# Nanobody side chains against a viral tail protein

Our target is a tail protein from a viral metagenome, possibly a single domain of it: MATALNTSTYDLLNSQIQAILKTYAQTALITIYSDADGNNVVTDSHGPIKDRQAMSVSYTKSYLGADGTPTSPYLEIFFLDGSTFTEIFKTVDNEHEFWYTLSTGTIKTLSF

Our starting nanobody, numbered sequentially like the target, is: EVQLVESGGGLVQAGGSLRLSCVASGITVEDSGLAWYRQPPGNERDWVATIFRDLTAYADSVKGRFTVSRDNAKNTLYLQMNSLEPEDTATYYCWDYFNRIWGQGTLVTVSS

Here is the predicted structure of the unmutated complex.
Amino acid sequence: MATALNTSTYDLLNSQIQAILKTYAQTALITIYSDADGNNVVTDSHGPIKDRQAMSVSYTKSYLGADGTPTSPYLEIFFLDGSTFTEIFKTVDNEHEFWYTLSTGTIKTLSF
Amino acid sequence: EVQLVESGGGLVQAGGSLRLSCVASGITVEDSGLAWYRQPPGNERDWVATIFRDLTAYADSVKGRFTVSRDNAKNTLYLQMNSLEPEDTATYYCWDYFNRIWGQGTLVTVSS
């Protein structure tokens, strides 16, 4: 079951990622879906976001711009390979168009 | 309190070299996931390099020219930049994935 990726879940997700990464020889693996049932994995310029090694999640809240128009809030997932995934919300918090699964992988030896 | 302070930026001729430093406090660089990013004038912030445990990764545009490293005794992250090109002109930031903290940035200007 995939979990909604939004303003009510991001902080717990970041805490879970950090807990995994602070455990010896573990890595946090995230898959991003465009549907709640987990049928459609999101693709970016680095390929499918499937079991990608995540480092952190940040959220930037809306604020009033110079013309009084609220900026869009957004969250960012930072991956080990330098890629990021960004979910931009309209002016309403708790919207979501994406879902995620989180699992634990093992870092024993980097193959390259 | 976690704090990252970059230094070592400046004006350098194309083909030259420069080493940036990011001194950390409130964290141990050996145990942290750290990265360098850069923001060219008028552009978005771009990933440059990541170091986490014994893993390093580089953006394609800097591979072979830039090296990320750390000195655990000085609690400092480094970016050695060789064969600098004018397109490397940017403000360079260090980033702590775990605490989600940016440094203040250090400006690098590469003249032709």

The structures here are models, so every effect on binding is computed rather than measured.

## G33T, R53N and F98L

We begin with three swaps in the binder. G33 grazes target M55, R53 hydrogen-bonds to the backbone of target L21, and F98 contacts target Q18 and L21.

This mutant is predicted to impair binding. It has no reliable pose, so we cannot single out a culprit. The starting design remains the parent, our best design so far.

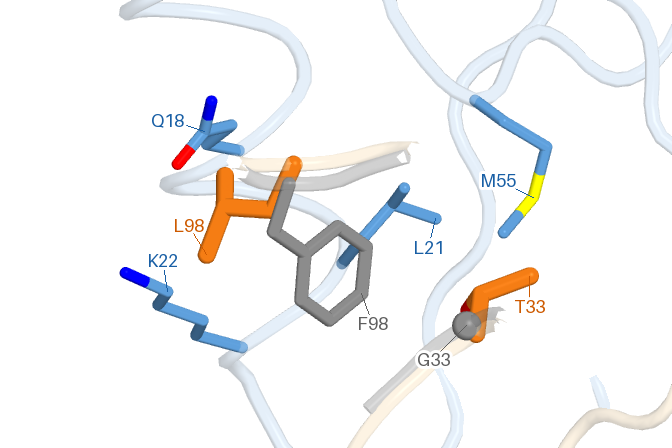
F98L and G33T near target Q18, L21 and M55, with the mutant overlaid on the parent's pose, old side chains gray, new ones orange and target residues blue. Throughout, dashed lines are the polar contacts of just the one model drawn; the text goes by what most predictions agree on, which may be fewer bonds.

## F98V, N99Y and R100V

These swaps all fall in CDR3. F98 rests on the target's Q18 and L21, N99 has no steady partner, and R100 forms a salt bridge with target D11 while reaching N14 and the S56–S58 strand.

We expect the combination to hurt. No convincing complex emerges, perhaps because valine offers neither arginine's reach nor its charge.

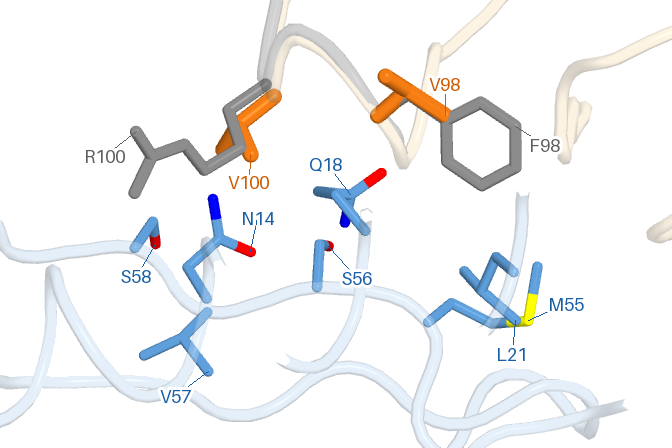
R100V and F98V beside target N14, Q18, L21 and S56–S58.

## T50R and R100L

In CDR2, T50 only brushes target L80, while R100 holds the salt bridge to target D11.

Replacing them is predicted to be damaging, and the pose is uncertain. Arginine may crowd position 50, and leucine cannot make the polar contacts at 100.

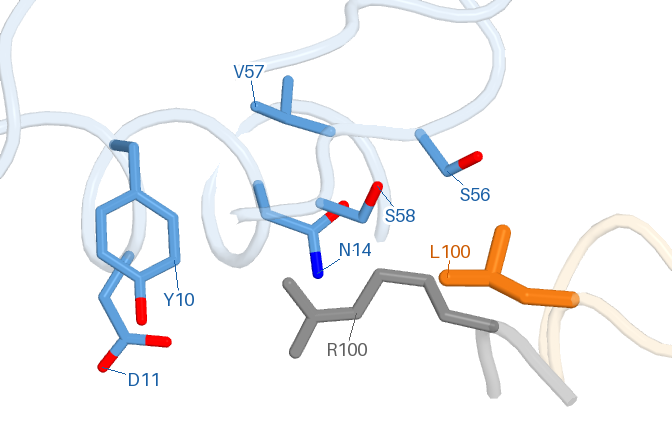
R100L near target D11, N14 and S56–S58.

## L55V and Y97T

Binder L55 leans on target L110. Y97 covers target M55 and F78, and its backbone hydrogen-bonds to S56.

The pair is expected to hurt. We have no trustworthy pose, but threonine plausibly covers too little of that hydrophobic patch.

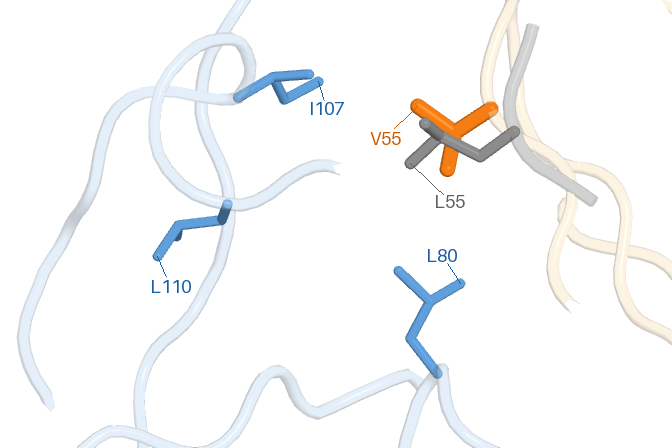
L55V near target L80, I107 and L110.

## R53L and F98Y

Both original residues meet target L21, R53 through a hydrogen bond and F98 through packing.

The swaps are predicted to impair binding, with no dependable placement on the target. Leucine's side chain cannot donate a hydrogen bond, which may contribute.

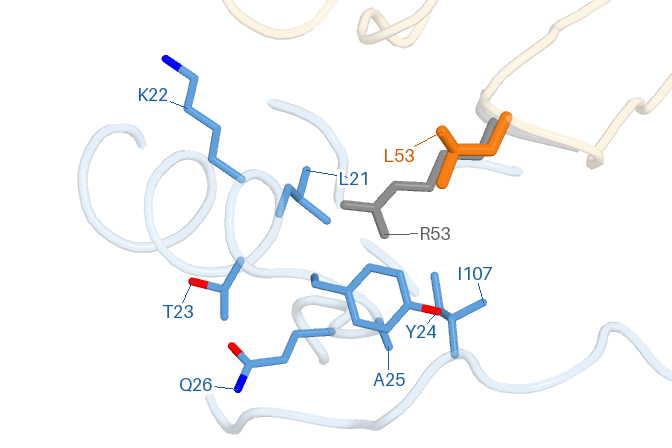
R53L near target L21–Q26, with the mutant overlaid on the parent's pose.

## G33Y and Y97K

G33 lies at the edge of target M55, and Y97 sits across M55 and F78.

This mutant is predicted to be damaging and finds no clear pose. A ring may not fit where glycine was, and lysine brings charge to a greasy surface.

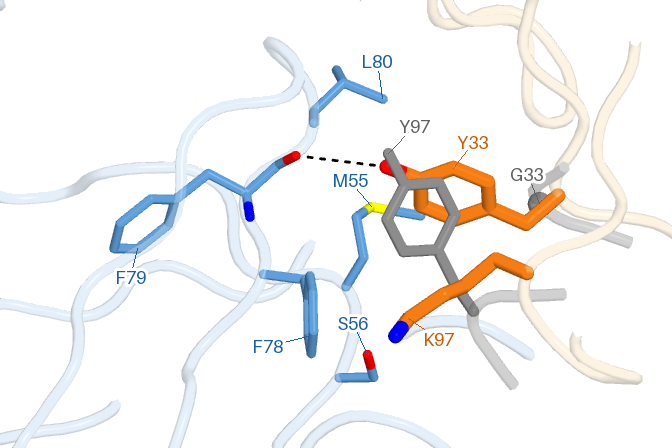
Y97K and G33Y beside target M55, S56 and F78–L80.

## F52M and R53I

Here we change CDR2 neighbors. F52 nestles against target L21 and M55, and R53 bonds to the L21 backbone.

Together the swaps are expected to hurt. The model cannot settle the complex; losing either the flat ring or the polar side chain could be responsible.

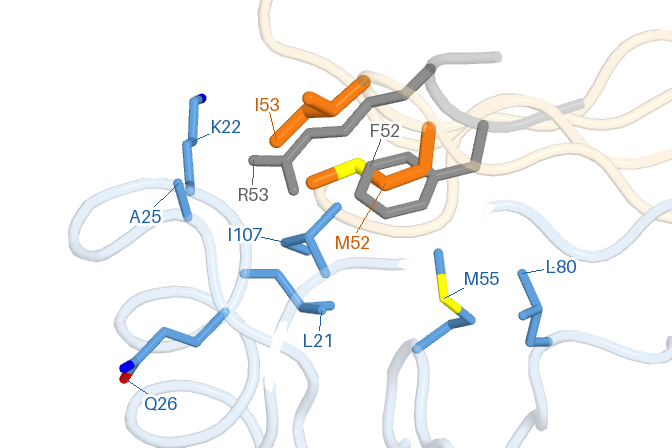
F52M and R53I near target L21, K22 and M55.

## R53H and N99K

R53 supplies its hydrogen bond to target L21, whereas N99 makes no lasting contact.

The prediction is impaired binding, again without a reliable pose. Histidine is polar but may be too short to replace arginine. We still have our original parent.

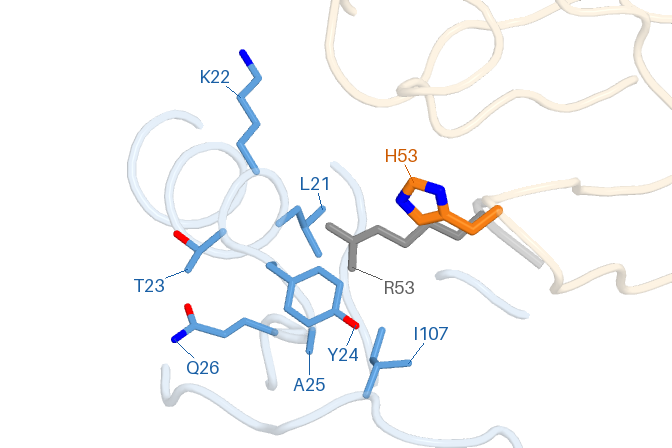
R53H near target L21–Q26, with the mutant superimposed on the parent's pose.

## L55V, Y97F and R100K

Binder L55 touches target L110, Y97 covers target M55 and F78, and R100 pairs with target D11 while contacting the S56–S58 strand.

This set is predicted to improve binding and becomes the parent. V55 now meets target L80, I107 and T109. F97 retains tyrosine's contacts, suggesting that the hydroxyl is dispensable. K100 gives up the salt bridge but keeps a hydrogen bond to the target's V57 backbone. Unchanged T50 also gains packing and a hydrogen bond at target L80. The credit belongs to the set as a whole.

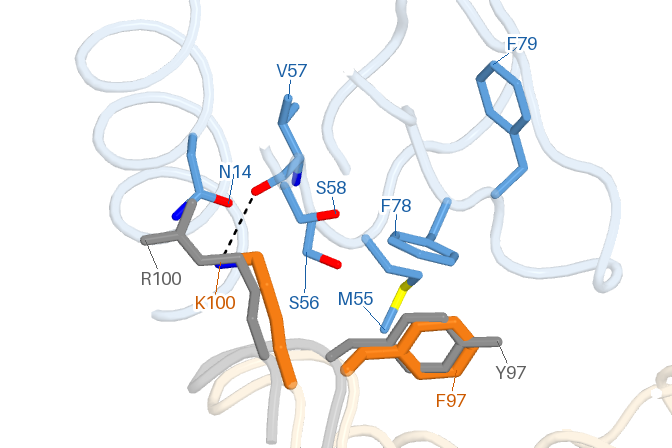
R100K and Y97F beside target M55–S58 and F78.

## G33V and K100R

G33 skims target M55, and K100 lies along target V57 and S58.

The mutant is predicted to impair binding severely and has no credible pose. Since arginine was compatible with the starting interface, suspicion falls on valine crowding position 33, though we have not separated the swaps.

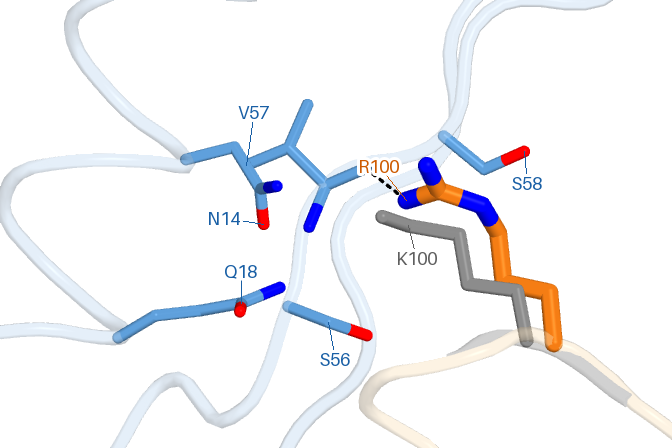
K100R near target N14, Q18 and S56–S58.

## F52Y and A57S

F52 packs against target L21, M55 and I107, and binder A57 against target L110 and F112.

We expect this pair to hurt badly. Y52 keeps its packing and adds a hydrogen bond to the L21 backbone. But S57 loses alanine's partners, only brushing target L80 and D81, and binder V55 and F98 each lose some packing. A polar serine may be poorly suited to this hydrophobic spot.

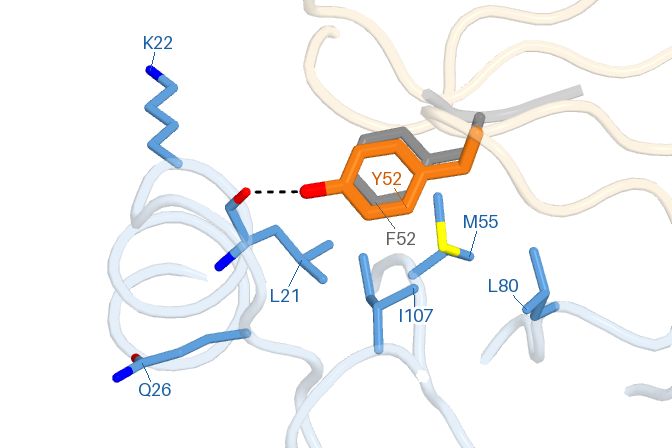
F52Y beside target L21, M55 and I107.

## T50I and F52L

T50 now packs against target L80 and hydrogen-bonds to its backbone, while F52 covers target L21, M55 and I107.

These swaps are predicted to be highly damaging. The pose is unresolved, but removing both a hydroxyl and an aromatic ring could undo the fit of CDR2.

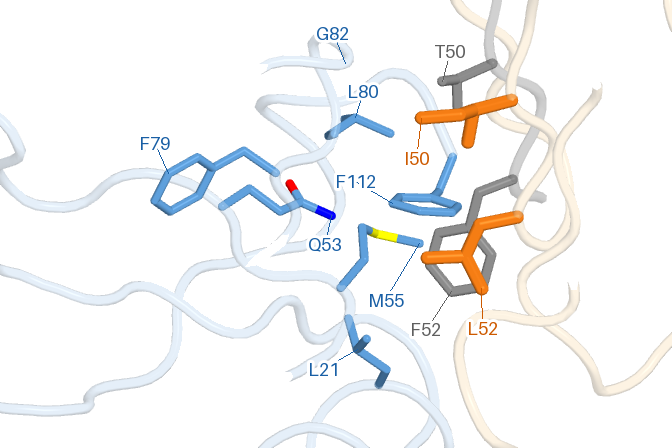
F52L and T50I near target L21, M55 and L80.

## V55L and F98L

Binder V55 contacts target L80, I107 and T109. F98 packs on target L21 and M55, with its backbone bonded to Q18.

The pair is predicted to be advantageous, and we carry it forward. The pose shifts: L55 reaches target T27 alongside L80 and I107, while L98 merely grazes target S58 and F78. Binder R53 trades its bonds to the target backbone for one to Q18, Y37 bonds to the target's G82 backbone, and T50 gains target M55. The benefit may come from this reseating. F98L also appeared in our first mutant, so its partners evidently matter.

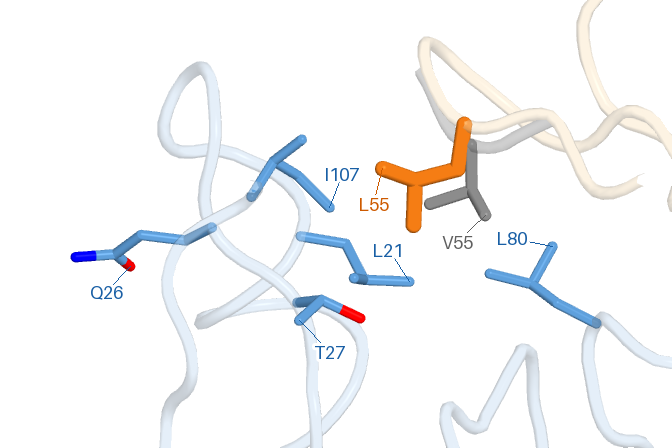
V55L near target T27, L80 and I107, with the parent overlaid on the new pose.

## T50D and R53G

T50 sits between target M55 and L80, still bonded to the L80 backbone. R53 bonds to target Q18 and packs on L21.

Changing both is expected to hurt greatly. The binder adopts a different pose, with D50 barely reaching target Y59, S62 and P73, and G53 grazing V92. We have probably removed anchors that held CDR2 in place.

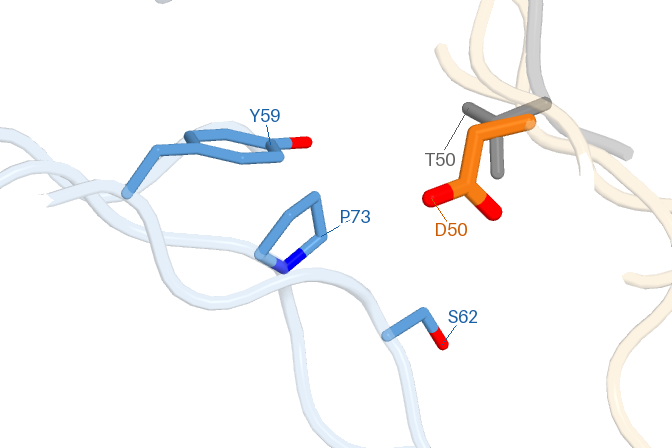
T50D near target Y59, S62 and P73, with the parent overlaid on the new pose.

## T50Y, R53G and L98E

T50 holds target M55 and L80, R53 holds target Q18 and L21, and L98 lightly touches target S58 and F78.

A large impairment of binding is predicted, with no convincing pose. Tyrosine may overfill threonine's space, and glycine leaves no side chain for Q18. Glutamate's share is unclear.

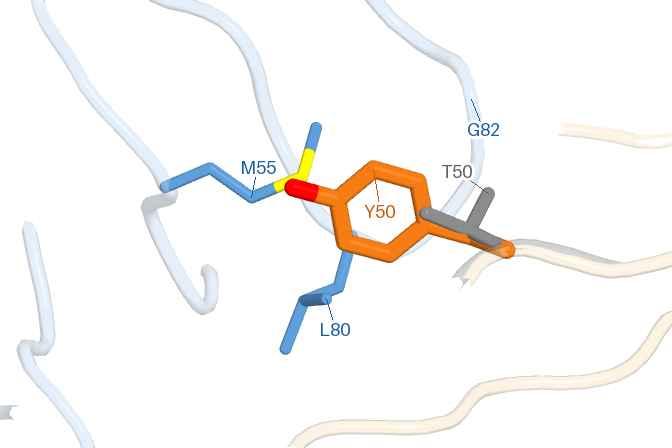
T50Y near target M55, L80 and G82, with the mutant overlaid on the parent's pose.

## R53Y, L55I and F97S

R53 engages target Q18 and L21, binder L55 meets target T27, L80 and I107, and F97 spans target M55, F78 and G82.

This mutant is predicted to be very damaging. I55 preserves leucine's contacts. Y53 packs on target L21 and K22 but loses the Q18 bond, and S97 keeps M55 and bonds to S56 but leaves F78 and G82. Binder A57 also loses target L80. New contacts elsewhere, including binder W95 on target F78, apparently cannot compensate.

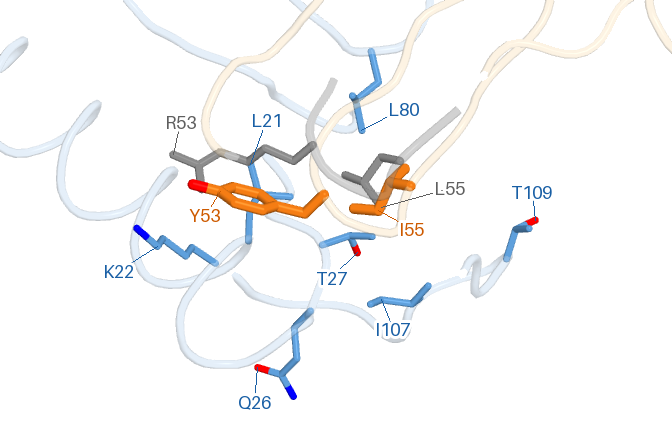
L55I and R53Y beside target L21, K22, T27, L80 and I107.

## T50Y and R53N

The residues replaced here hydrogen-bond to the target, T50 at the L80 backbone and R53 at Q18.

The swaps are expected to hurt substantially, and no reliable complex forms in the model. Both new side chains can hydrogen-bond, but tyrosine may be too bulky and asparagine too short.

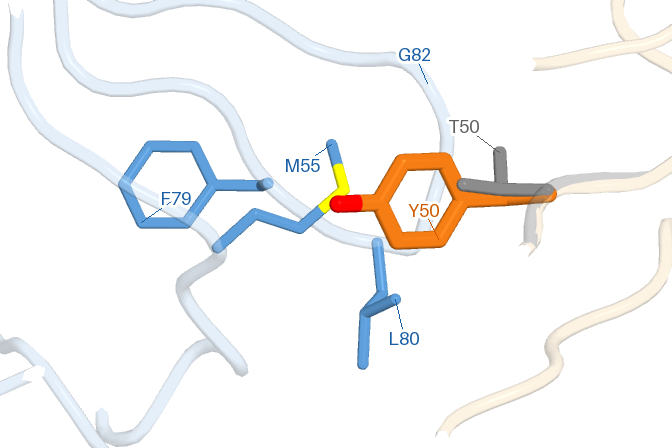
T50Y near target M55, L80 and G82, with the mutant superimposed on the parent's pose.

## F52Y and Y58V

F52 rests on target L21 and M55, while binder Y58 has no steady target contact.

This pair is predicted to improve binding, and we keep it. Y52 retains its packing and adds both packing and a hydrogen bond at target Q18. V58 still has no steady partner, so contacts do not explain any contribution it makes. The Q18 bond is a plausible benefit, but F52Y earlier accompanied a loss, with A57S and another parent, so we cannot credit it alone.

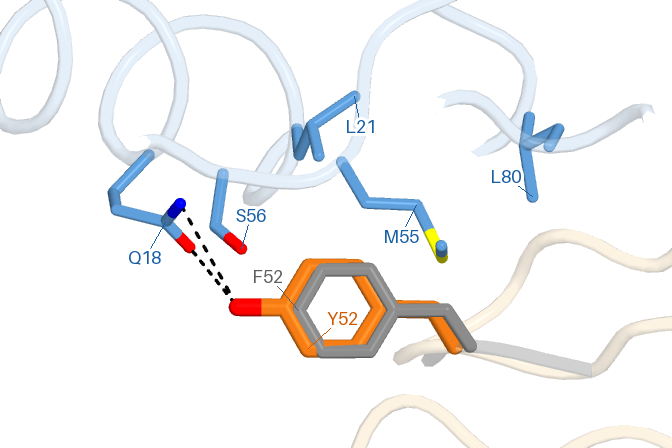
F52Y beside target Q18, L21 and M55.

## What the target wants

That last mutant is our best design: EVQLVESGGGLVQAGGSLRLSCVASGITVEDSGLAWYRQPPGNERDWVATIYRDLTAVADSVKGRFTVSRDNAKNTLYLQMNSLEPEDTATYYCWDFLNKIWGQGTLVTVSS

It carries F52Y, Y58V, Y97F, F98L and R100K, with position 55 back at leucine. Its modelled interface is confident, and it is predicted to bind far better than the start.

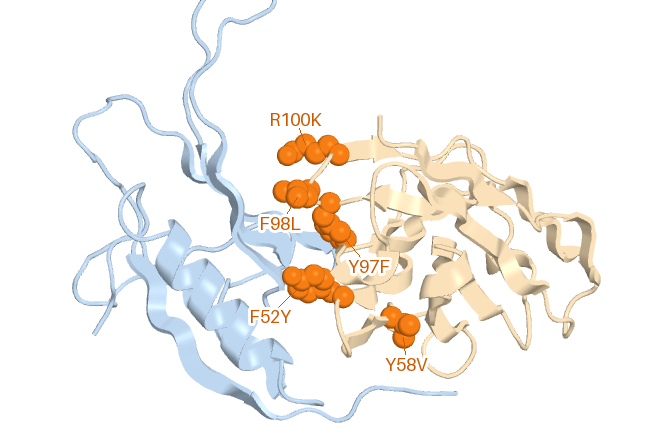
The final complex, with the target pale blue, the binder pale orange and side chains that differ from the start as orange spheres.

The predictions favor hydrophobic cover over the target's L21, M55, F78 and L80, edged with hydrogen bonds. They favor aromatic rings at binder positions 52 and 97: tyrosine to reach target Q18, and phenylalanine over M55 and F78. Compact, polar T50 fits against the target's L80 backbone, and long R53 reaches Q18 and L21. An aliphatic residue at 55 and alanine at 57 add packing on L80, while a positive charge at 100 suits the nearby acid, target E76 in the final model.

Around these, binder D54 touches target Y24, T56 bonds to the target's L110 backbone, and framework Y37 and W47 hold the target's D81–G82 region.

The predictions disfavor enlarging G33, replacing T50 or R53, removing the rings at 52 or 97, putting serine at 57, and making 100 hydrophobic. Because every mutant combines swaps, each of these preferences remains an inference.